Nanobody edits against an expressed protein from Pelagomonadales

The site on this target, an expressed protein from Pelagomonadales or possibly one domain of it, mixes many acidic side chains with hydrophobic and aromatic ones. A binder must cover the nonpolar surface without stranding carboxylates, which are costly to remove from water. None of these nanobodies has been made or assayed, so all structures and outcomes are computed.

Target: MYHLDDDNRYIMVMGVGPEGSDGNYTSFAPFQIPIEYDYDVLDLKHIIQAQLGFDPDDINLRCAGDFRPDESKMGPIFGRWFKEGWHMQASVYPKGWKSALEKWREENSK

Starting nanobody: QVKLEESGGGLVQAGGSLRLSCAASGSIGIIRLIGWFRQAPGKEREFVADIHLKINLTYYADSVKGRFTIYRDNYKNTVYLQMNSLKPEDTAVYYCNARRRPRTNKYWGQGTQVTVSS

Modelled complex:
């Protein structure tokens, strides 16, 4: 599960990207990125842009259960998981994404 | 407060090469991307190339892929654009740009003219 004698660390990127011209969120296959302790969320967004073409200003990343601001660092976000090289995940959400529950609440609170 | 100073422009024949330089100074620690944009007379400013200062990523406009190479010198805080196989349509004022995010124009240089004669 992790790299005890190897300083390399990896994060799995998954989720959906911004709406395309057809109005649907863009699907993509999950992929791994090598990461460093001091990479921040913005650095990840730039790597995602290089791989998938999504503009950093059009997506948010959820890591370790929370949406993280651009300046949040991989090491502090994941703590022991980063130090021990356990499975780490960044979930891509388009800006403006709403869960089905959020959409239902908005329609039923008007 | 980031200052950008471009140099290296000039007149060159089609097929020739130029190297542009962008020297960055000031509070560069907040900057993630330094890159080049260009503007020909009567046209909108367009993206040419980017380099990420912290990780090994470069990105190019389709029109320059394979001909232009962006790279940096950490010791001088300088980003270069090597332009090979130049064409008349590359004629433009080239602007260095520094920013945190791709769409935000935070800091611009004054521009350097590149003229490619046929």
């Amino acid at each position: 599960m992790y790299h005890l004698d190897d300083d390399n660390r990896y994060i799995m990127v998954m989720g959906v990207g911004p709406e395309g011209s057809d109005g649907n969120y863009t699907s993509f296959a999950p992929f791994q990125i090598p990461i460093e302790y001091d990479y921040d969320v913005l650095d990840l967004k730039h790597i995602i842009q290089a791989q998938l073409g999504f503009d950093p200003d059009d997506i948010n990343l959820r890591c370790a259960g929370d949406f993280r601001p651009d300046e949040s660092k991989m090491g502090p976000i994941f703590g022991r998981w980063f130090k021990e090289g356990w499975h780490m995940q960044a979930s891509v959400y388009p800006k403006g994404w709403k869960s089905a529950l959020e959409k239902w609440r908005e329609e039923n609170s008007k | 407060q980031v200052k950008l100073e471009e140099s290296g422009g000039g007149l060159v024949q089609a097929g020739g090469s130029l190297r542009l330089s962008c020297a960055a100074s000031g509070s560069i620690g907040i900057i993630r991307l330094i890159g080049w944009f260009r503007q020909a007379p009567g046209k909108e400013r367009e993206f040419v190339a980017d380099i990420h200062l912290k990780i090994n990523l470069t990105y190019y406009a389709d029109s320059v892929k394979g001909r232009f190479t962006i790279y940096r010198d950490n010791y001088k805080n300088t980003v270069y654009l090597q332009m090979n196989s130049l064409k008349p349509e590359d004629t433009a004022v080239y602007y260095c740009n520094a920013r945190r995010r791709p769409r935000t124009n935070k800091y611009w240089g004054q521009g350097t003219q590149v003229t490619v004669s046929s």

Numbering is sequential along each chain and follows no antibody scheme. The starting nanobody, which has no reliably modelled pose, is the first lead. Each mutant is built from and compared with the current lead.

Mutant 1. Three CDR2 edits, H to Y at position 52, I to L at position 55 and T to D at position 58, are expected to enhance affinity. A defined pose emerges. Binder Y52 lies against the target's helical L42, D43 and H46 and hydrogen-bonds to D43, while L55 rests on target Y39, D43 and I47. Binder D58 makes no lasting contact. The edits cannot be credited separately, and all three pass into the current lead.

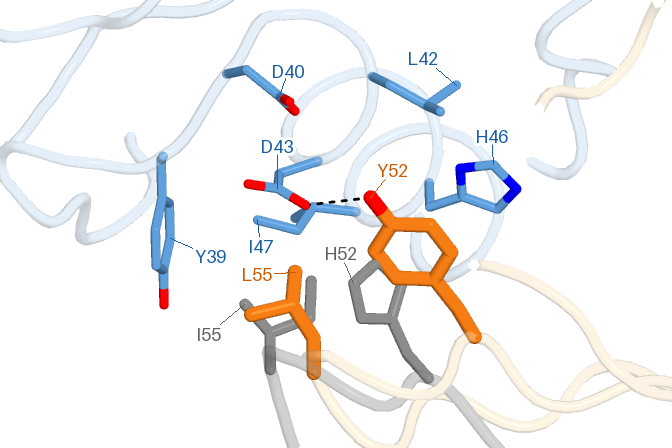
H to Y at position 52 and I to L at position 55 near target Y39, L42, D43, H46 and I47, with old side chains gray, new ones orange and the target blue. Here and below, any dashes link polar atoms that lie close in one sampled model; a bond that most other predictions lack is treated as absent in the text.

Mutant 2. Y to K at position 52 is predicted to weaken binding. The ring's contacts with target L42, D43 and H46 give way to an uncertain pose. Lysine could in principle pair with D43, but its flexible chain is probably a poor substitute for a flat ring.

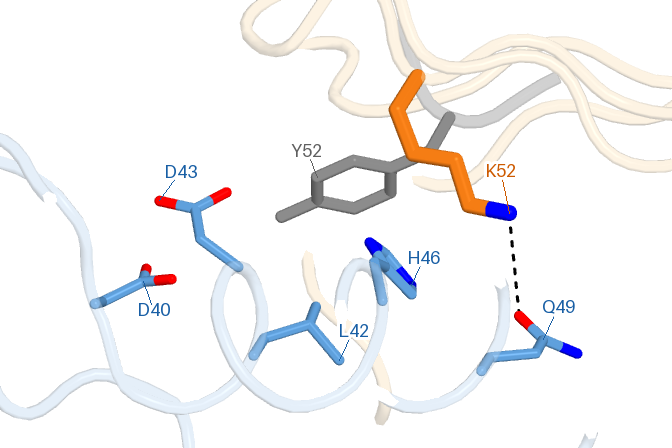
Y to K at position 52, near target L42, D43 and H46.

Mutant 3. Together, K to N at position 54, L to V at position 57 and CDR3's R to F at position 103 are expected to reduce affinity sharply. In the lead, binder K54 forms a salt bridge with target D43 and a hydrogen bond to the D38 backbone, L57 covers target H46 and I47, and R103 pairs with target D57. Two positive charges and some nonpolar bulk go at once, and no dependable pose remains.

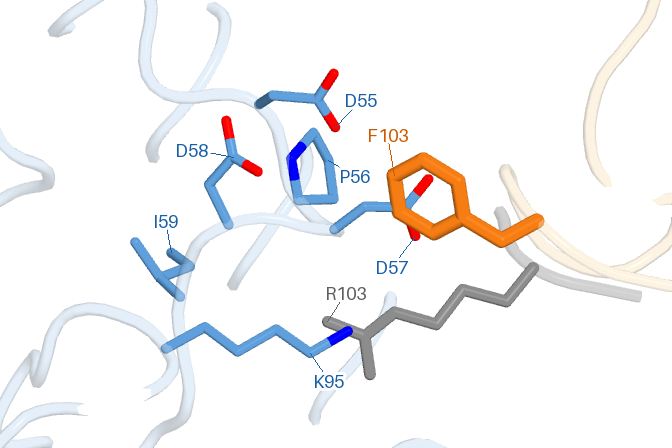
R to F at position 103, overlaid on the earlier pose near target D55, P56 and D57.

Mutant 4. Weaker binding is predicted for K to N at position 54, Y to L at position 59 and R to E at position 103. The same two salt bridges are forfeited, the ring that meets target Q49 is removed, and the pose becomes uncertain. Glutamate may also be repelled by target D57, though no edit is isolated.

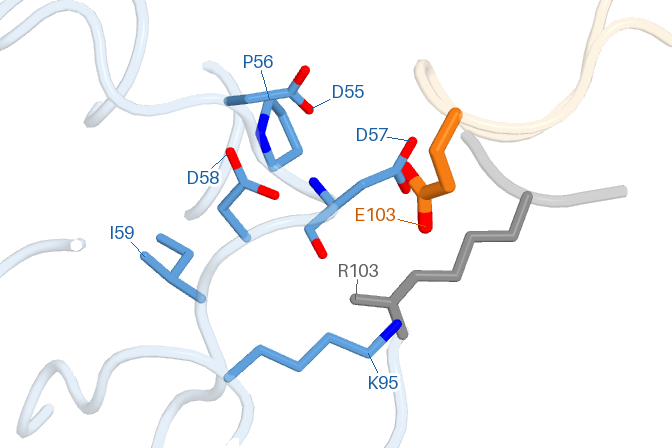
R to E at position 103, overlaid on the earlier pose near target D55, D57 and K95.

Mutant 5. P to N at position 102 with R to G at position 103 is predicted to strengthen binding. Proline lay against target P56 and D57, whereas asparagine keeps the D57 contact and hydrogen-bonds to target D55. Glycine only grazes D57, so the arginine's salt bridge is evidently dispensable here, perhaps because it came with an unfavorable approach to target K95. Both edits join the current lead.

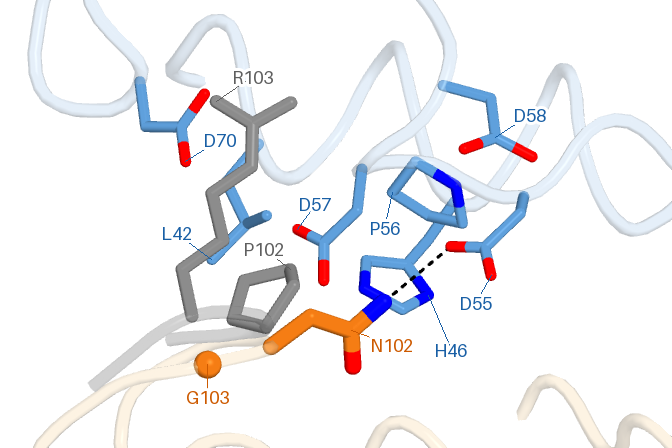
P to N at position 102 and R to G at position 103, near target D55, P56 and D57.

Mutant 6. Expected affinity falls steeply with Y to F at position 52 and R to L at position 101. The hydroxyl that bonds to target D43 disappears, as does an arginine that merely brushes target L42 and D70. The model no longer settles on a pose, and either edit could be responsible.

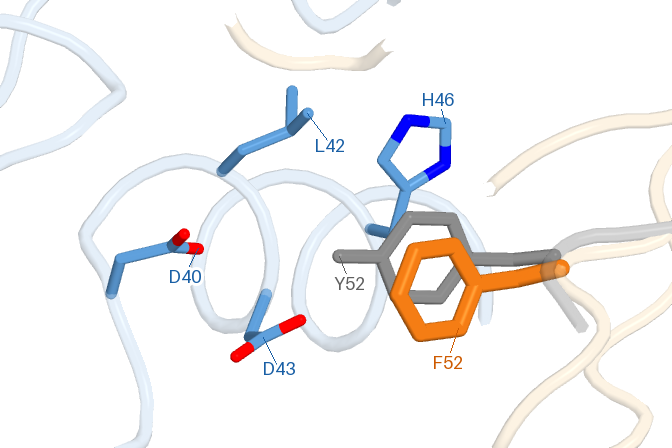
Y to F at position 52, overlaid on the earlier pose near target L42, D43 and H46.

Mutant 7. Alone, Y to F at position 52 is predicted to weaken binding greatly. Phenylalanine retains the ring that lay on target L42 and H46, yet the pose is lost. Because only the hydroxyl differs, its hydrogen bond to target D43 appears central.

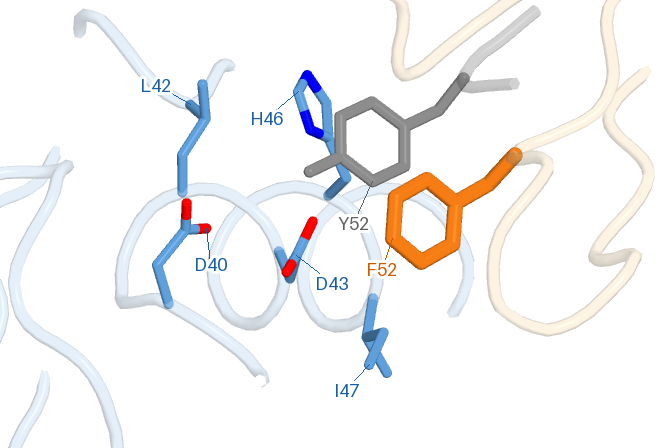
Y to F at position 52, near target D40, L42, D43 and H46.

Mutant 8. Pairing Y to F at position 52 with N to F at position 102 is expected to reduce affinity markedly. The hydrogen-bonding groups that met target D43 and D55 are both removed, and no reliable pose is found. The edit at 52 suffices for such a loss, so little is learned about 102.

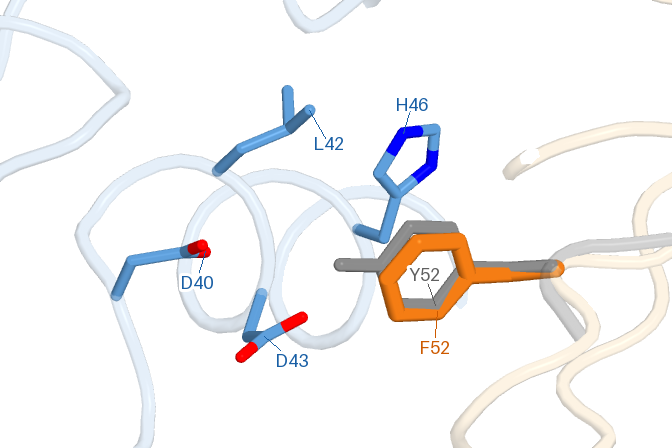
Y to F at position 52, beside target L42, D43 and H46.

Mutant 9. L to F at position 33, Y to R at position 59 and N to D at position 102 are predicted to weaken binding substantially. In the lead, CDR1's L33 touches target H46, Y59 lies on target Q49 and G53 and bonds to the G53 backbone, and N102 bonds to target D55. The mutant has no clear pose. Repulsion between the new aspartate and target D55 and D57 is one possible cause among the three edits.

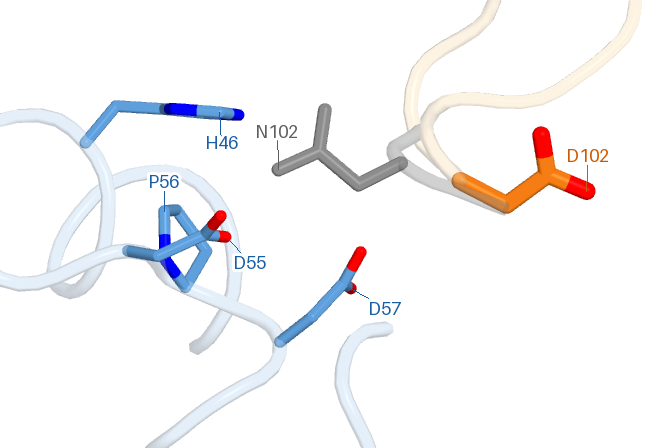
N to D at position 102, near target D55, P56 and D57.

Mutant 10. A large drop in affinity is expected from L to Y at position 55. Leucine fits against target Y39, D43 and I47, but with tyrosine the pose is unresolved. The long, rigid ring may be too bulky for this patch.

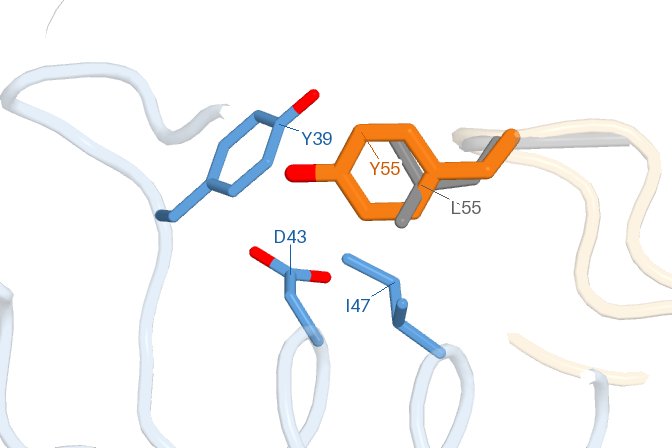
L to Y at position 55, overlaid on the earlier pose near target Y39, D43 and I47.

Mutant 11. L to T at position 55 is predicted to weaken binding severely. Again no firm pose results. Shorter and more polar, threonine probably covers target Y39 and I47 poorly, which with the tyrosine result suggests a need for a medium-sized aliphatic side chain.

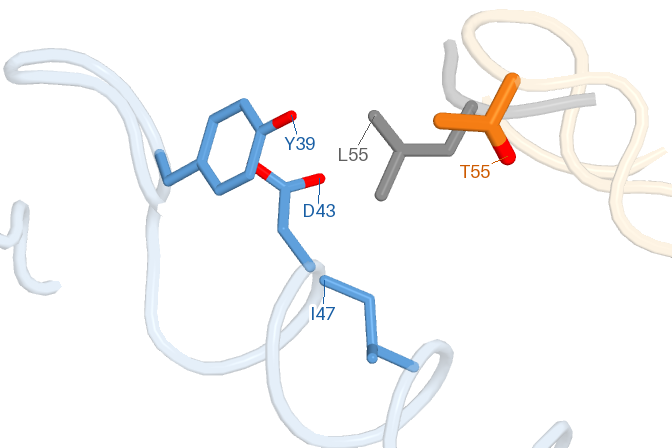
L to T at position 55, overlaid on the earlier pose near target Y39, D43 and I47.

Mutant 12. L to I at position 55 with Y to E at position 59 is expected to reduce affinity. Isoleucine keeps leucine's three target partners, but glutamate gives up target Q49 and G53 and barely reaches A50. Binder Y52 also loses target D43, and L33 loses H46. New salt bridges from binder R100 and R101 to target E71 and D57, respectively, apparently do not compensate. Either edit could drive this rearrangement.

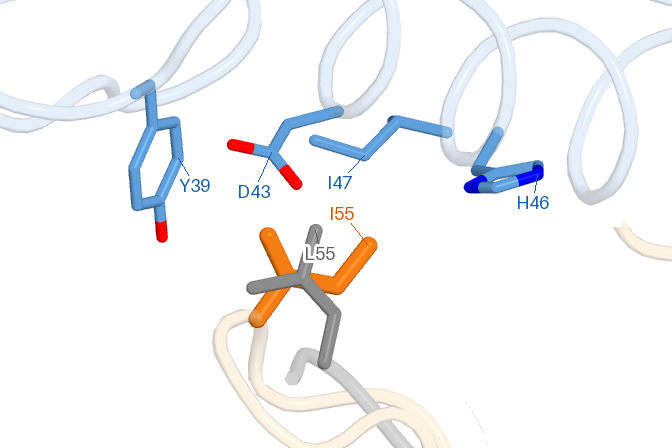
L to I at position 55, near target Y39, D43 and I47.

Mutant 13. On its own, N to F at position 102 is predicted to strengthen binding. The residue leaves target D55 and D57 to lie against the loop residues D70 and E71. Binder R101 gains salt bridges to target D40 and D43, and R99 gains one to D57. The benefit may therefore come from repositioning CDR3 as much as from the ring itself. This mutant becomes the current lead.

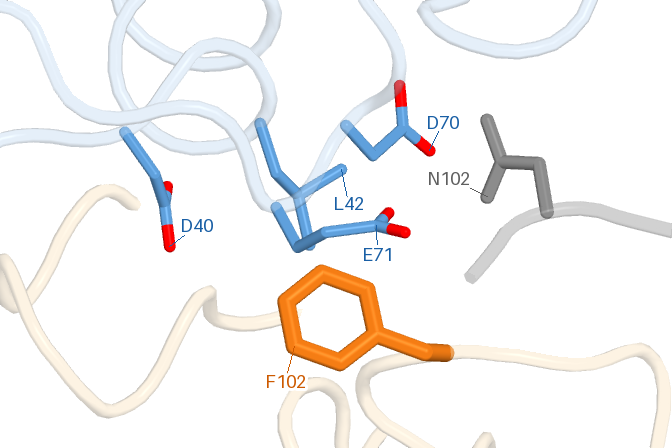
N to F at position 102, with the old binder overlaid on the new pose near target L42, D70 and E71.

Mutant 14. Much weaker binding is predicted for Y to L at position 52 with R to K at position 101. Leucine cannot hydrogen-bond to target D43, and lysine, though still positive, may span D40 and D43 less well than arginine. The pose is lost, but earlier results at 52 leave the lysine's role uncertain.

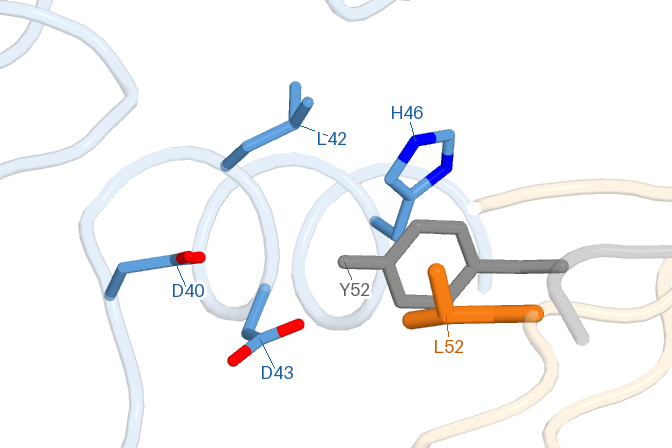
Y to L at position 52, near target D40, L42, D43 and H46.

Mutant 15. L to T at position 57 and R to A at position 101 are expected to reduce affinity considerably. Threonine offers less nonpolar surface to target H46 and I47, and alanine cannot replace the salt bridges to D40 and D43. No convincing pose survives, and the two effects cannot be separated.

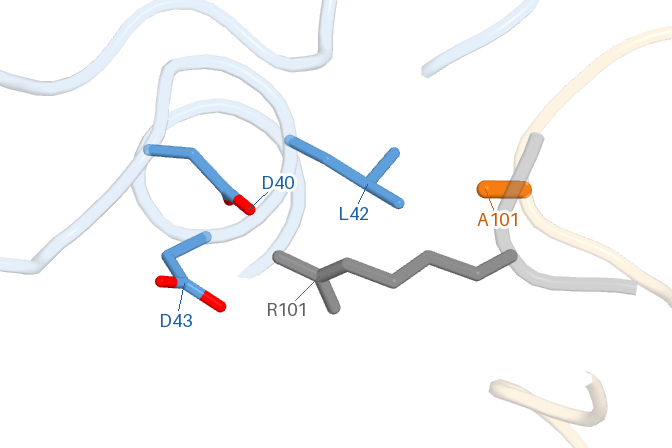
R to A at position 101, overlaid on the earlier pose near target D40, L42 and D43.

Mutant 16. With Y to P at position 52 and R to Y at position 101, expected affinity drops sharply. Target D43 loses both a hydrogen-bond donor and a charged partner, and the pose becomes indeterminate. Proline may also distort CDR2.

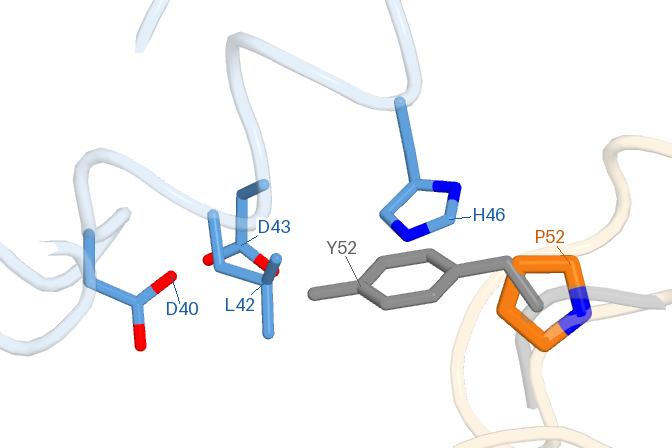
Y to P at position 52, overlaid on the earlier pose near target L42, D43 and H46.

Mutant 17. Y to K at position 52 plus Y to N at position 59 is predicted to weaken binding greatly. The two rings had engaged target L42, D43 and H46, and Q49 and G53, respectively. Without them there is no trustworthy pose, consistent with the earlier lysine at 52.

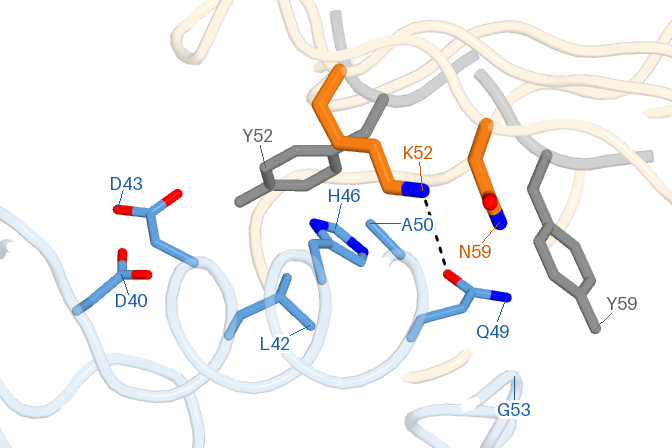
Y to K at position 52 and Y to N at position 59, near target D43, H46, Q49 and G53.

Mutant 18. G to S at position 29 in CDR1 and R to D at position 100 in CDR3 are expected to enhance affinity. Neither position touches the target consistently before or after, so contacts do not explain the gain. Both edits are retained.

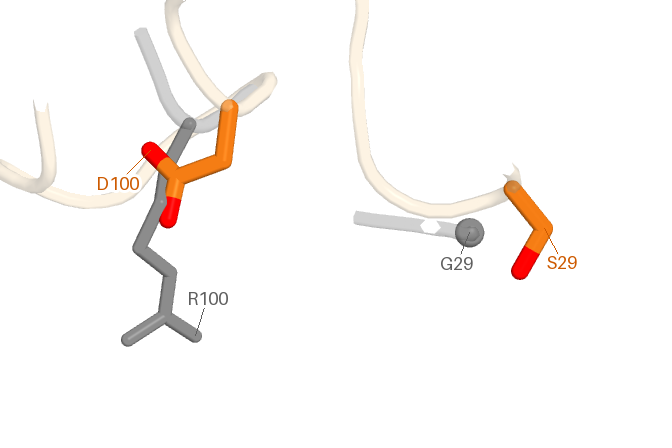
G to S at position 29 and R to D at position 100, with no target residue close enough to draw.

Mutant 18 is the best design overall, combining the edits of mutants 1, 5, 13 and 18. It is predicted to bind far better than the starting nanobody, although its modelled interface carries only moderate confidence.

Final nanobody: QVKLEESGGGLVQAGGSLRLSCAASGSISIIRLIGWFRQAPGKEREFVADIYLKLNLDYYADSVKGRFTIYRDNYKNTVYLQMNSLKPEDTAVYYCNARDRFGTNKYWGQGTQVTVSS

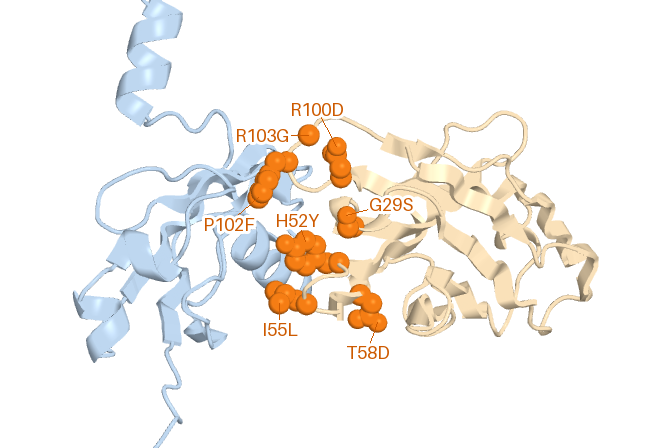
The final complex, with the target pale blue, the binder pale orange and side chains that differ from the start as orange spheres.

The predictions favor a binder that surrounds target D43 with polar partners and covers the neighboring helical surface. The clearest preferences are tyrosine at binder position 52, offering both a ring and a hydroxyl, and a medium-sized aliphatic residue such as leucine at 55, against target Y39 and I47. Phenylalanine is favored over asparagine at 102, where it finally rests on target L42, D70 and E71.

Other binder positions contribute contacts but were never edited singly. L33 and L57 cover target H46, and Y59 reaches Q49 and the G53 backbone. Positive side chains meet the target's acids, with K54 at D43, R101 at D40 and D43, and R99 at D57.

The predictions disfavor replacing binder Y52, even with phenylalanine, and putting a bulky aromatic or small polar residue at 55. They also give no support to adding positive charge indiscriminately, since lysine at 52 fares poorly and two improved designs each give up an arginine.